The target is a bacterial DUF4440 domain-containing protein, and the sequence used here may cover just one domain of it. Its binding site spans strands, loops and parts of helices, mixing aromatic and charged side chains with exposed backbone.

Target sequence: MQLAQTDLAQLQELEECLWRSDTRFDHEFMDQTLAPDFFEFGRSGRTYRREDTLGAPAQTIHAVLPLRDFAIQLVEANVALVTYRSEVTYGDVVEHGRRSSIWSKSTRGWQLRFHQGTPIPPEIL

The binder is a helical miniprotein of 67 residues that meets the site mainly through its second helix.

Starting binder: GSELDRAMKAADLNHIQYDRVWDAVRRAAARGATHEELRAPVRKILDYAGVDPASKEPVFRAGEKHL

Predicted structure:
């Protein structure tokens, strides 16, 4: 089973919105986008719940877009695995990571159920 | 929570910067870094986040306890 072209474009746009300041910190967008049971593993190995992610105070995000090495795989009819490499600049520091997201489609559209960031340490770049 | 979590909360860091600090601390601990080698990357995070200067030292000291 393959994703429709409109689903592919929508999933890429939704994931990239998580890396733009104006959408990532838009409460209405995030409340719609995060599944009720959303959780994530941060680069540090810590777990963050929906309320942590939704309630994060706004900050500027300087991420490379479009997301690099971006791939979408259909895991089940309405469940997609999204993977990519993140590159984010904080002042003079550039941080790299490998990212995975699980999205599920419901009557409300695609919602993010899980995200994980894995750091790419400088010594293996 | 931990002393580092409390110090970062007192410094008004959000969970994104929390995660960056924890990543830096855990990586420093894993490689046996010195206190100075931990402080450098953590200072960059705190400076970027605009942390009040008086709030930085508690974060450094709490992080150093993981070395």

All structures here are computed rather than measured, as is every verdict on whether a mutation helps, harms or spares binding. The mutants form a ranked series, each made from the running best and compared with it.

## Mutant 1: A24→Q

Q: Binder A24, in helix 2, has no lasting contact with the target. Does a glutamine here matter?

A: Yes, A24→Q is predicted to be beneficial, and this mutant becomes the running best. Q24 has no lasting contact either, while binder D19 stops packing against target R43 and binder R26 loses a hydrogen bond to the target's S44 backbone. The contacts do not explain the gain.

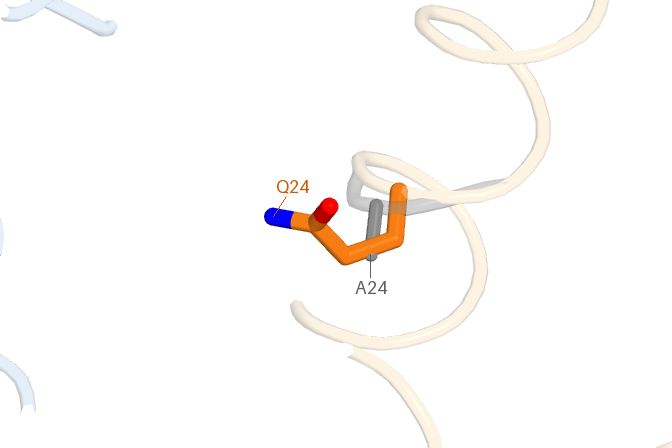
A24→Q is shown with the old side chain gray and the new one orange; target residues, blue in close-ups, are too distant to draw here. In every panel, a dashed line is a polar contact in that particular model; the discussion ignores those that don't recur across predictions.

## Mutant 2: R20→K

Q: In helix 2, binder R20 lies against target Y90 and E95 and forms a salt bridge with E95. Can lysine do the same job?

A: R20→K is predicted to be strongly deleterious. No reliable binding pose emerges. Lysine keeps the charge, so arginine's reach and flat guanidinium group probably matter.

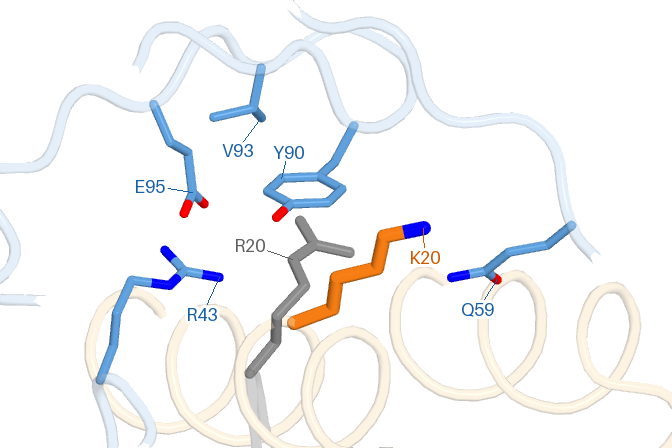
R20→K is shown with target R43, Q59, Y90, V93 and E95.

## Mutant 3: D19→W

Q: Binder D19, in helix 2, nestles against target G42, S44 and Y48. It hydrogen bonds to the backbone of R43 and S44 and to the side chains of S44 and Y48. What does tryptophan do here?

A: The predicted effect is severely deleterious, and the binder cannot be placed with confidence. A bulky indole presumably crowds the loop and cannot accept the hydrogen bonds that a carboxylate does.

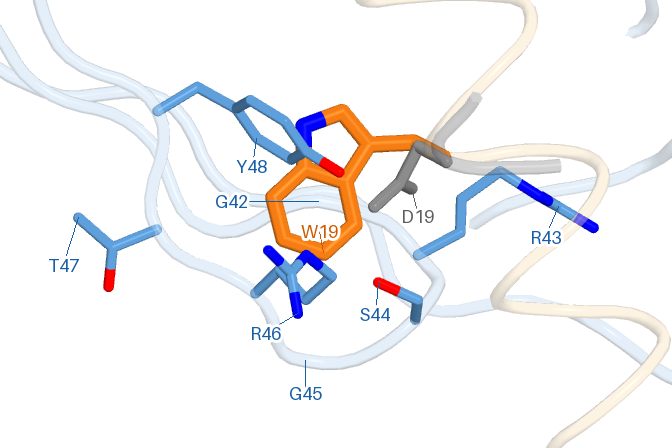
D19→W is overlaid on the earlier pose, beside target residues G42 through Y48.

## Mutant 4: N14→T

Q: Binder N14, in the loop before helix 2, rests on target P57 and hydrogen bonds to its backbone and to target Q59. How does threonine, also small and polar, compare?

A: It is predicted to be strongly deleterious, leaving the pose uncertain. Threonine branches close to the backbone and lacks an amide, so it may be unable to span the same partners.

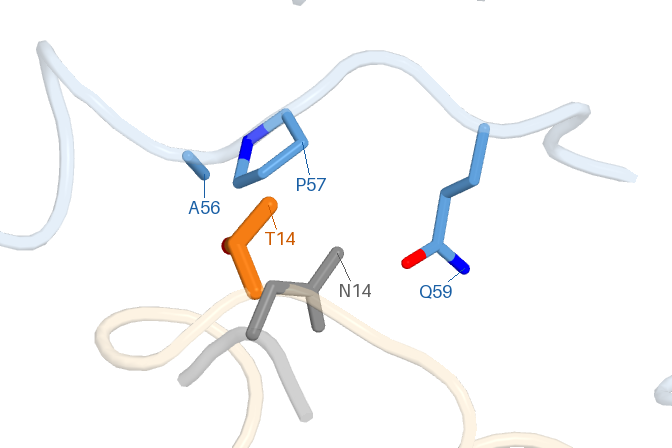
N14→T is laid onto the earlier pose, near target A56, P57 and Q59.

## Mutant 5: D5→Y

Q: From helix 1, binder D5 forms a salt bridge with target R46. What happens when it becomes tyrosine?

A: A large deleterious effect is predicted, with no dependable pose. Although aromatic rings can stack on arginine, the result suggests that R46 is better served by a negative charge here.

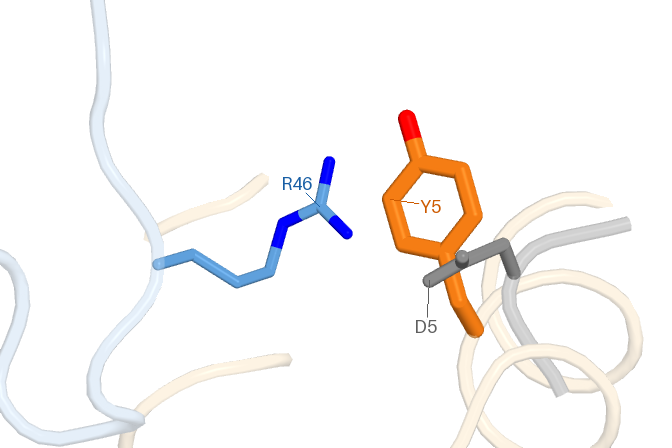
D5→Y appears beside target R46.

## Mutant 6: N14→F

Q: Binder N14 both packs and hydrogen bonds at the target loop carrying P57 and Q59. Aromatic rings often pair well with proline, so how does phenylalanine fare?

A: N14→F is predicted to be highly deleterious. The binder's placement becomes unclear, perhaps because the ring is too large and has none of the amide's polar groups.

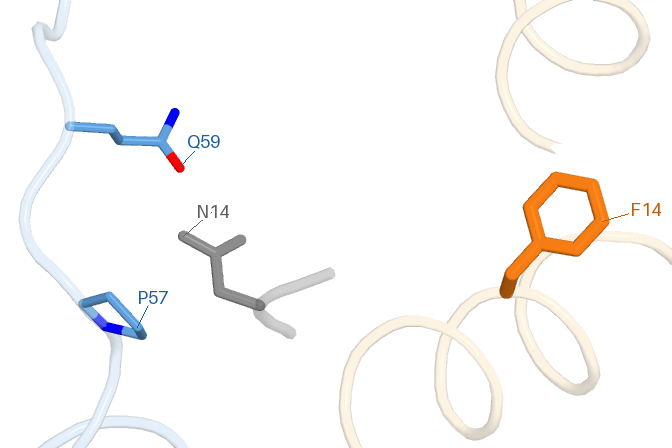
N14→F is superimposed on the earlier pose, with target P57 and Q59.

## Mutant 7: R20→I

Q: Binder R20 touches the ring of target Y90 as well as pairing with target E95. Does hydrophobic isoleucine suit this spot?

A: The mutation is predicted to be severely deleterious, and no convincing complex results. Short, branched and uncharged, isoleucine cannot form the salt bridge and probably reaches Y90 poorly.

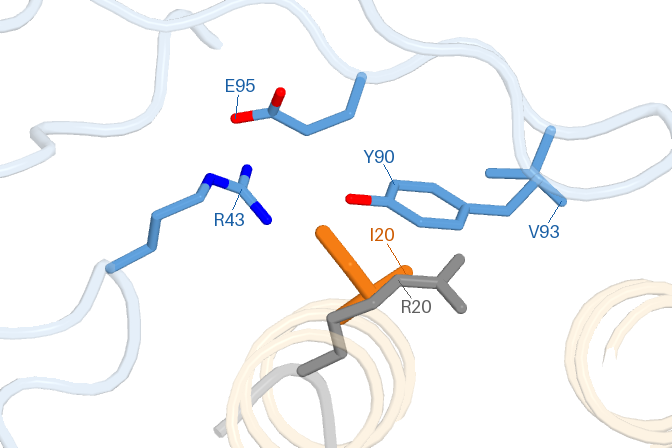
R20→I is drawn among target R43, Y90, V93 and E95.

## Mutant 8: W22→D

Q: Binder W22, in helix 2, leans on target R46. What comes of offering that arginine an aspartate instead?

A: W22→D is predicted to be strongly deleterious and yields no trustworthy pose. Tryptophan's broad face probably gives R46 packing and a cation–π interaction that a small acid at this position cannot replace.

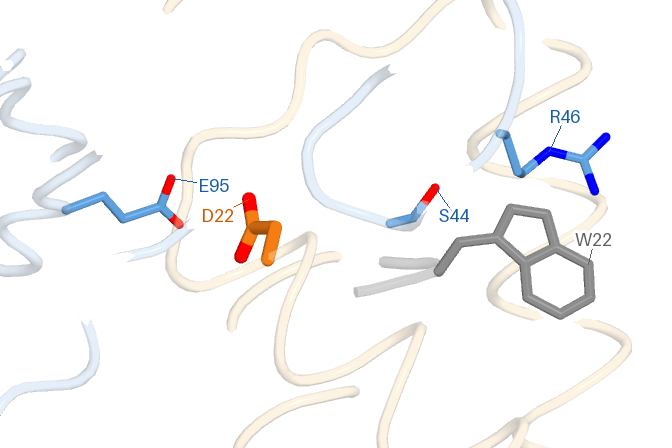
W22→D is overlaid on the earlier pose, with target S44, R46 and E95.

## Mutant 9: I16→F

Q: Early in helix 2, binder I16 makes hydrophobic contact with target F25. What does the larger phenylalanine bring?

A: This mutation is predicted to be deleterious. F16 touches both R24 and F25 of the target, and binder W22 and R26 gain contacts with target S44. However, binder H15 stops packing against target D52, as does binder D23 against S44. The ring may nudge the helix into a poorer overall fit.

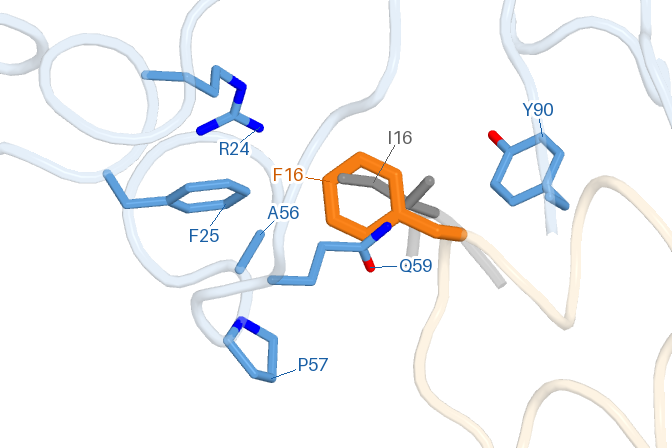
I16→F is shown with target R24, F25, A56, P57, Q59 and Y90.

## Mutant 10: Y18→R

Q: In the running best, binder Y18 of helix 2 sits against target Y48. How does arginine do in its place?

A: The change is predicted to be neutral and is not kept. R18 makes no persistent target contact, which suggests that the tyrosine's packing contributes little.

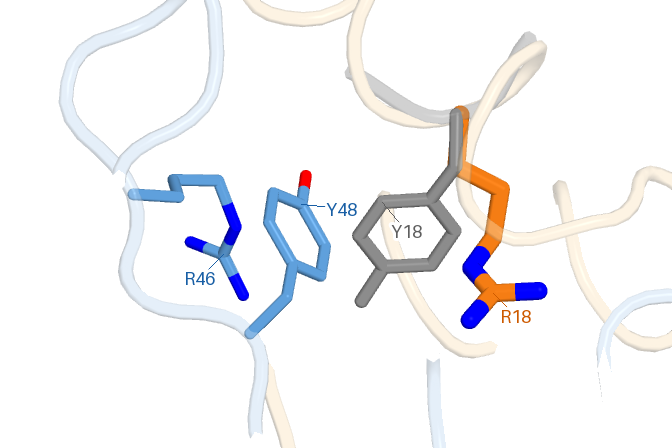
Y18→R appears with target R46 and Y48.

## Mutant 11: Y48→N

Q: The binder's own Y48, in helix 3, hydrogen bonds to the backbone of target T60 and lies against target Y90 and G91. Can asparagine take over?

A: Y48→N is predicted to be highly deleterious, with no well-defined pose. Asparagine can hydrogen bond, but it is probably too short to reach T60 and has no ring to cover Y90 and G91.

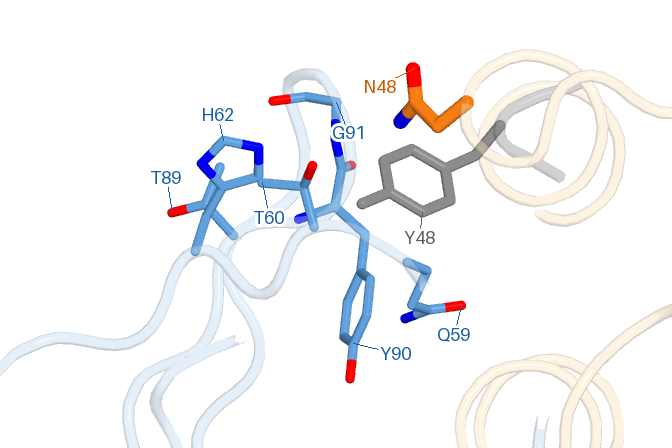
Binder Y48→N is drawn with target Q59, T60, H62, T89, Y90 and G91.

## Mutant 12: D19→E

Q: Binder D19 hydrogen bonds with target R43, S44 and Y48. What if glutamate carries the same charge one carbon farther out?

A: The prediction is strongly deleterious, and the binder finds no reliable placement. As with tryptophan, the likely problem is fit, since backbone hydrogen bonds need the carboxylate at a precise distance and angle.

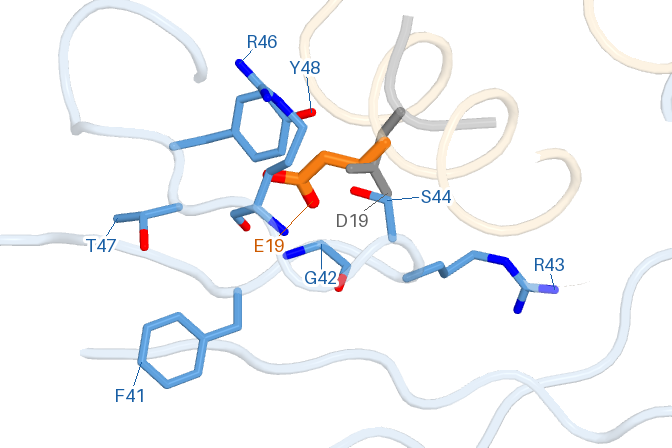
D19→E is laid onto the earlier pose, near target G42, R43, S44, R46 and Y48.

## Mutant 13: D23→L

Q: Binder D23, in helix 2, touches target R43 and S44 and forms a salt bridge with R43. What follows from swapping it for nonpolar leucine?

A: D23→L is predicted to be strongly beneficial and joins A24→Q in the running best. L23 still touches R43 and S44 and also reaches target P119. Covering the proline and the arginine's hydrocarbon stem seems to be worth more than the salt bridge. The gain comes even though binder R20 now lies near the like charge of R43 and binder N14 loses its hydrogen bond to target Q59.

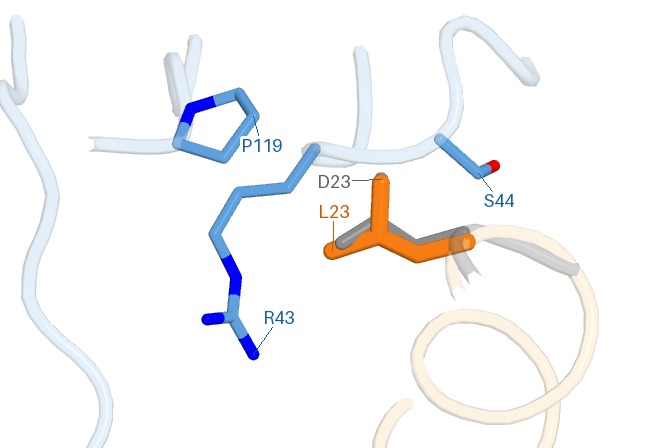
D23→L is shown with target R43, S44 and P119.

## Mutant 14: N14→S

Q: In the new running best, binder N14 simply rests against target P57. Is the smaller serine enough?

A: N14→S is predicted to be severely deleterious, leaving no credible pose. Serine may be too short to engage this loop, though the packing contact alone hardly explains so large an effect.

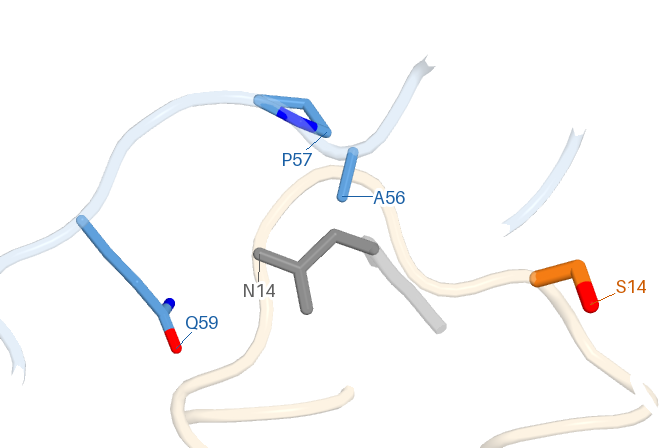
N14→S is overlaid on the earlier pose, beside target A56, P57 and Q59.

## Mutant 15: D19→Y

Q: Binder D19 still holds its hydrogen bonds to target R43, S44 and Y48. How does tyrosine, with its hydroxyl, perform?

A: It is predicted to be strongly deleterious. The binder adopts a different pose, in which Y19 hydrogen bonds to target D26 and packs against target D26 and F29. Like the other larger replacements, tyrosine apparently does not fit aspartate's niche.

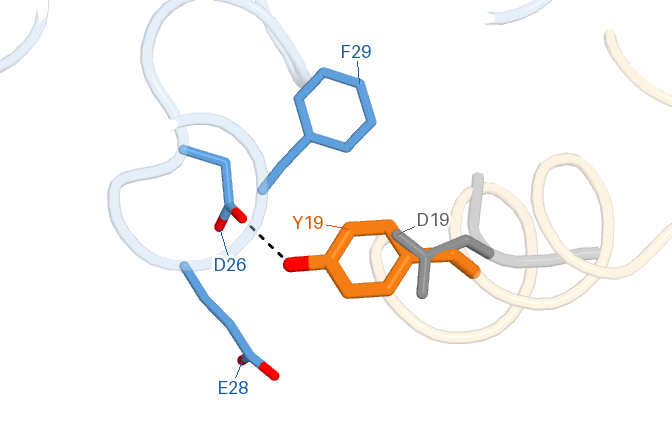
D19→Y is shown with target D26, E28 and F29, the earlier binder laid onto the mutant's pose.

## Mutant 16: N14→Q

Q: Glutamine offers the amide of binder N14 on a longer arm. Does it suit the contact with target P57?

A: A strongly deleterious result is predicted, and the pose is unresolved. Together with threonine, phenylalanine and serine, this suggests that the position needs both asparagine's amide and its length, possibly also to shape the binder's own loop.

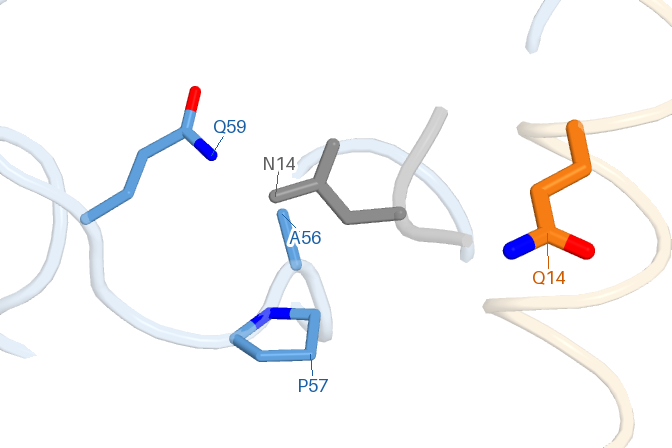
N14→Q is superimposed on the earlier pose, with target A56, P57 and Q59.

## Mutant 17: R26→D

Q: Binder R26, in helix 2, only grazes target S44. What does reversing its charge with aspartate do?

A: R26→D is predicted to be beneficial and is carried into the running best. Binder D26 forms a salt bridge with target R46, and an acid probably suits this arginine-rich loop better than another positive charge. Binder N14 regains its hydrogen bond to target Q59, while binder D5 loses its bridge to R46 and binder I16 its contact with target F25.

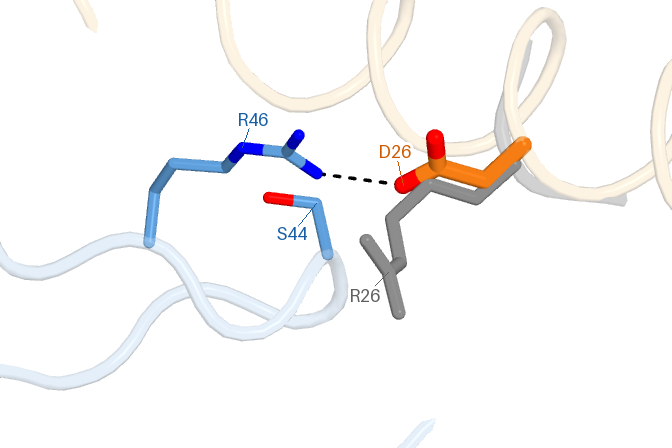
R26→D appears with target S44 and R46.

## Mutant 18: R20→M

Q: Binder R20 keeps its contacts with target Y90 and E95 but sits near the positive target R43. How does long, uncharged methionine compare?

A: The mutation is predicted to be highly deleterious. M20 packs against R43 and Y90, and binder D19 gains packing and a salt bridge with R43. However, the E95 bridge is gone and binder L23 leaves target P119. With lysine and isoleucine, this points to a need for arginine's charge and shape together.

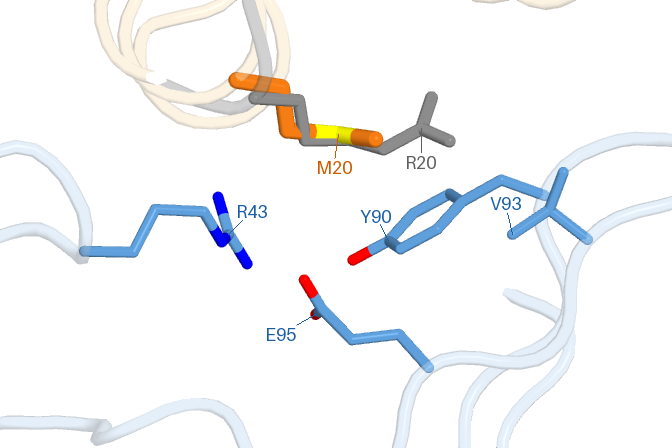
R20→M is drawn among target R43, Y90, V93 and E95.

## Mutant 19: Q17→N

Q: Binder Q17, in helix 2, touches target Q59 and hydrogen bonds to it. What happens with the shorter asparagine?

A: Q17→N is predicted to be neutral, so the running best retains Q17. N17 loses the packing but keeps the hydrogen bond, suggesting that either amide serves.

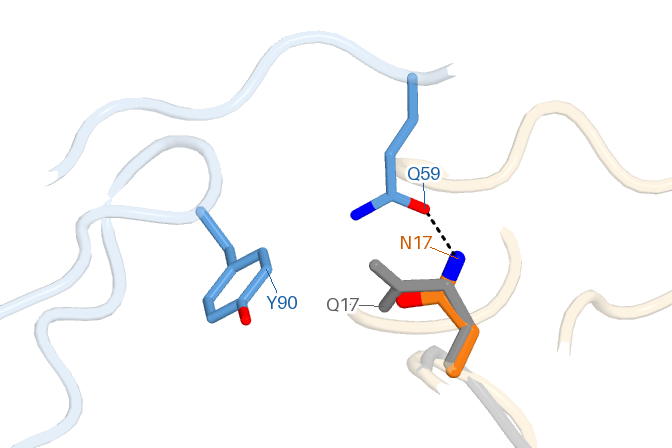
Q17→N is shown with target Q59 and Y90.

## The overall best

The best design carries A24→Q, D23→L and R26→D. Together they are predicted to be strongly beneficial relative to the start, and the interface is modelled with confidence.

Final binder: GSELDRAMKAADLNHIQYDRVWLQVDRAAARGATHEELRAPVRKILDYAGVDPASKEPVFRAGEKHL

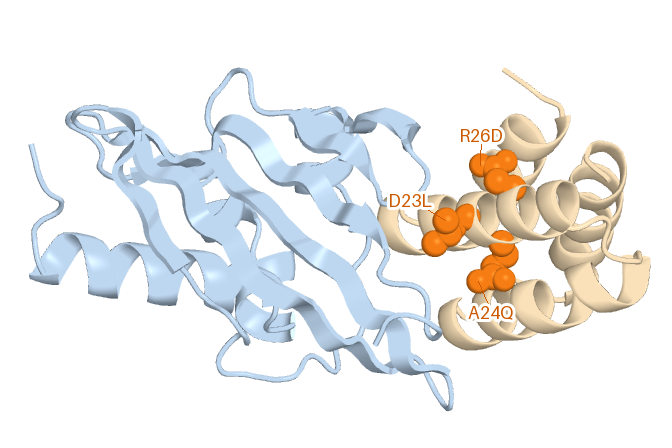
The whole complex shows the target in pale blue and the binder in pale orange, with the side chains changed by A24→Q, D23→L and R26→D as orange spheres.

## What this target wants

The predictions favor three closely specified binder residues: asparagine at 14 against target P57 and Q59, aspartate at 19 to hydrogen bond with target R43, S44 and Y48, and arginine at 20 against target Y90 and E95. They also favor keeping two large aromatics, binder W22 on target R46 and binder Y48 beside target T60, Y90 and G91.

Farther along helix 2, the predictions prefer nonpolar leucine at 23, reaching target P119, and an acid at 26, pairing with target R46. Glutamine at 24 is favored for no evident reason, while 17 tolerates asparagine and 18 arginine. Binder H15 contacts target E40, Y48, D52 and T53, and binder K44 pairs with target D92, but neither is tested by mutation.

The predictions argue against phenylalanine at binder position 16 and tyrosine at 5, the latter tested only while D5 pairs with target R46. Above all, they disfavor replacing binder N14, D19 or R20, even with a close chemical relative.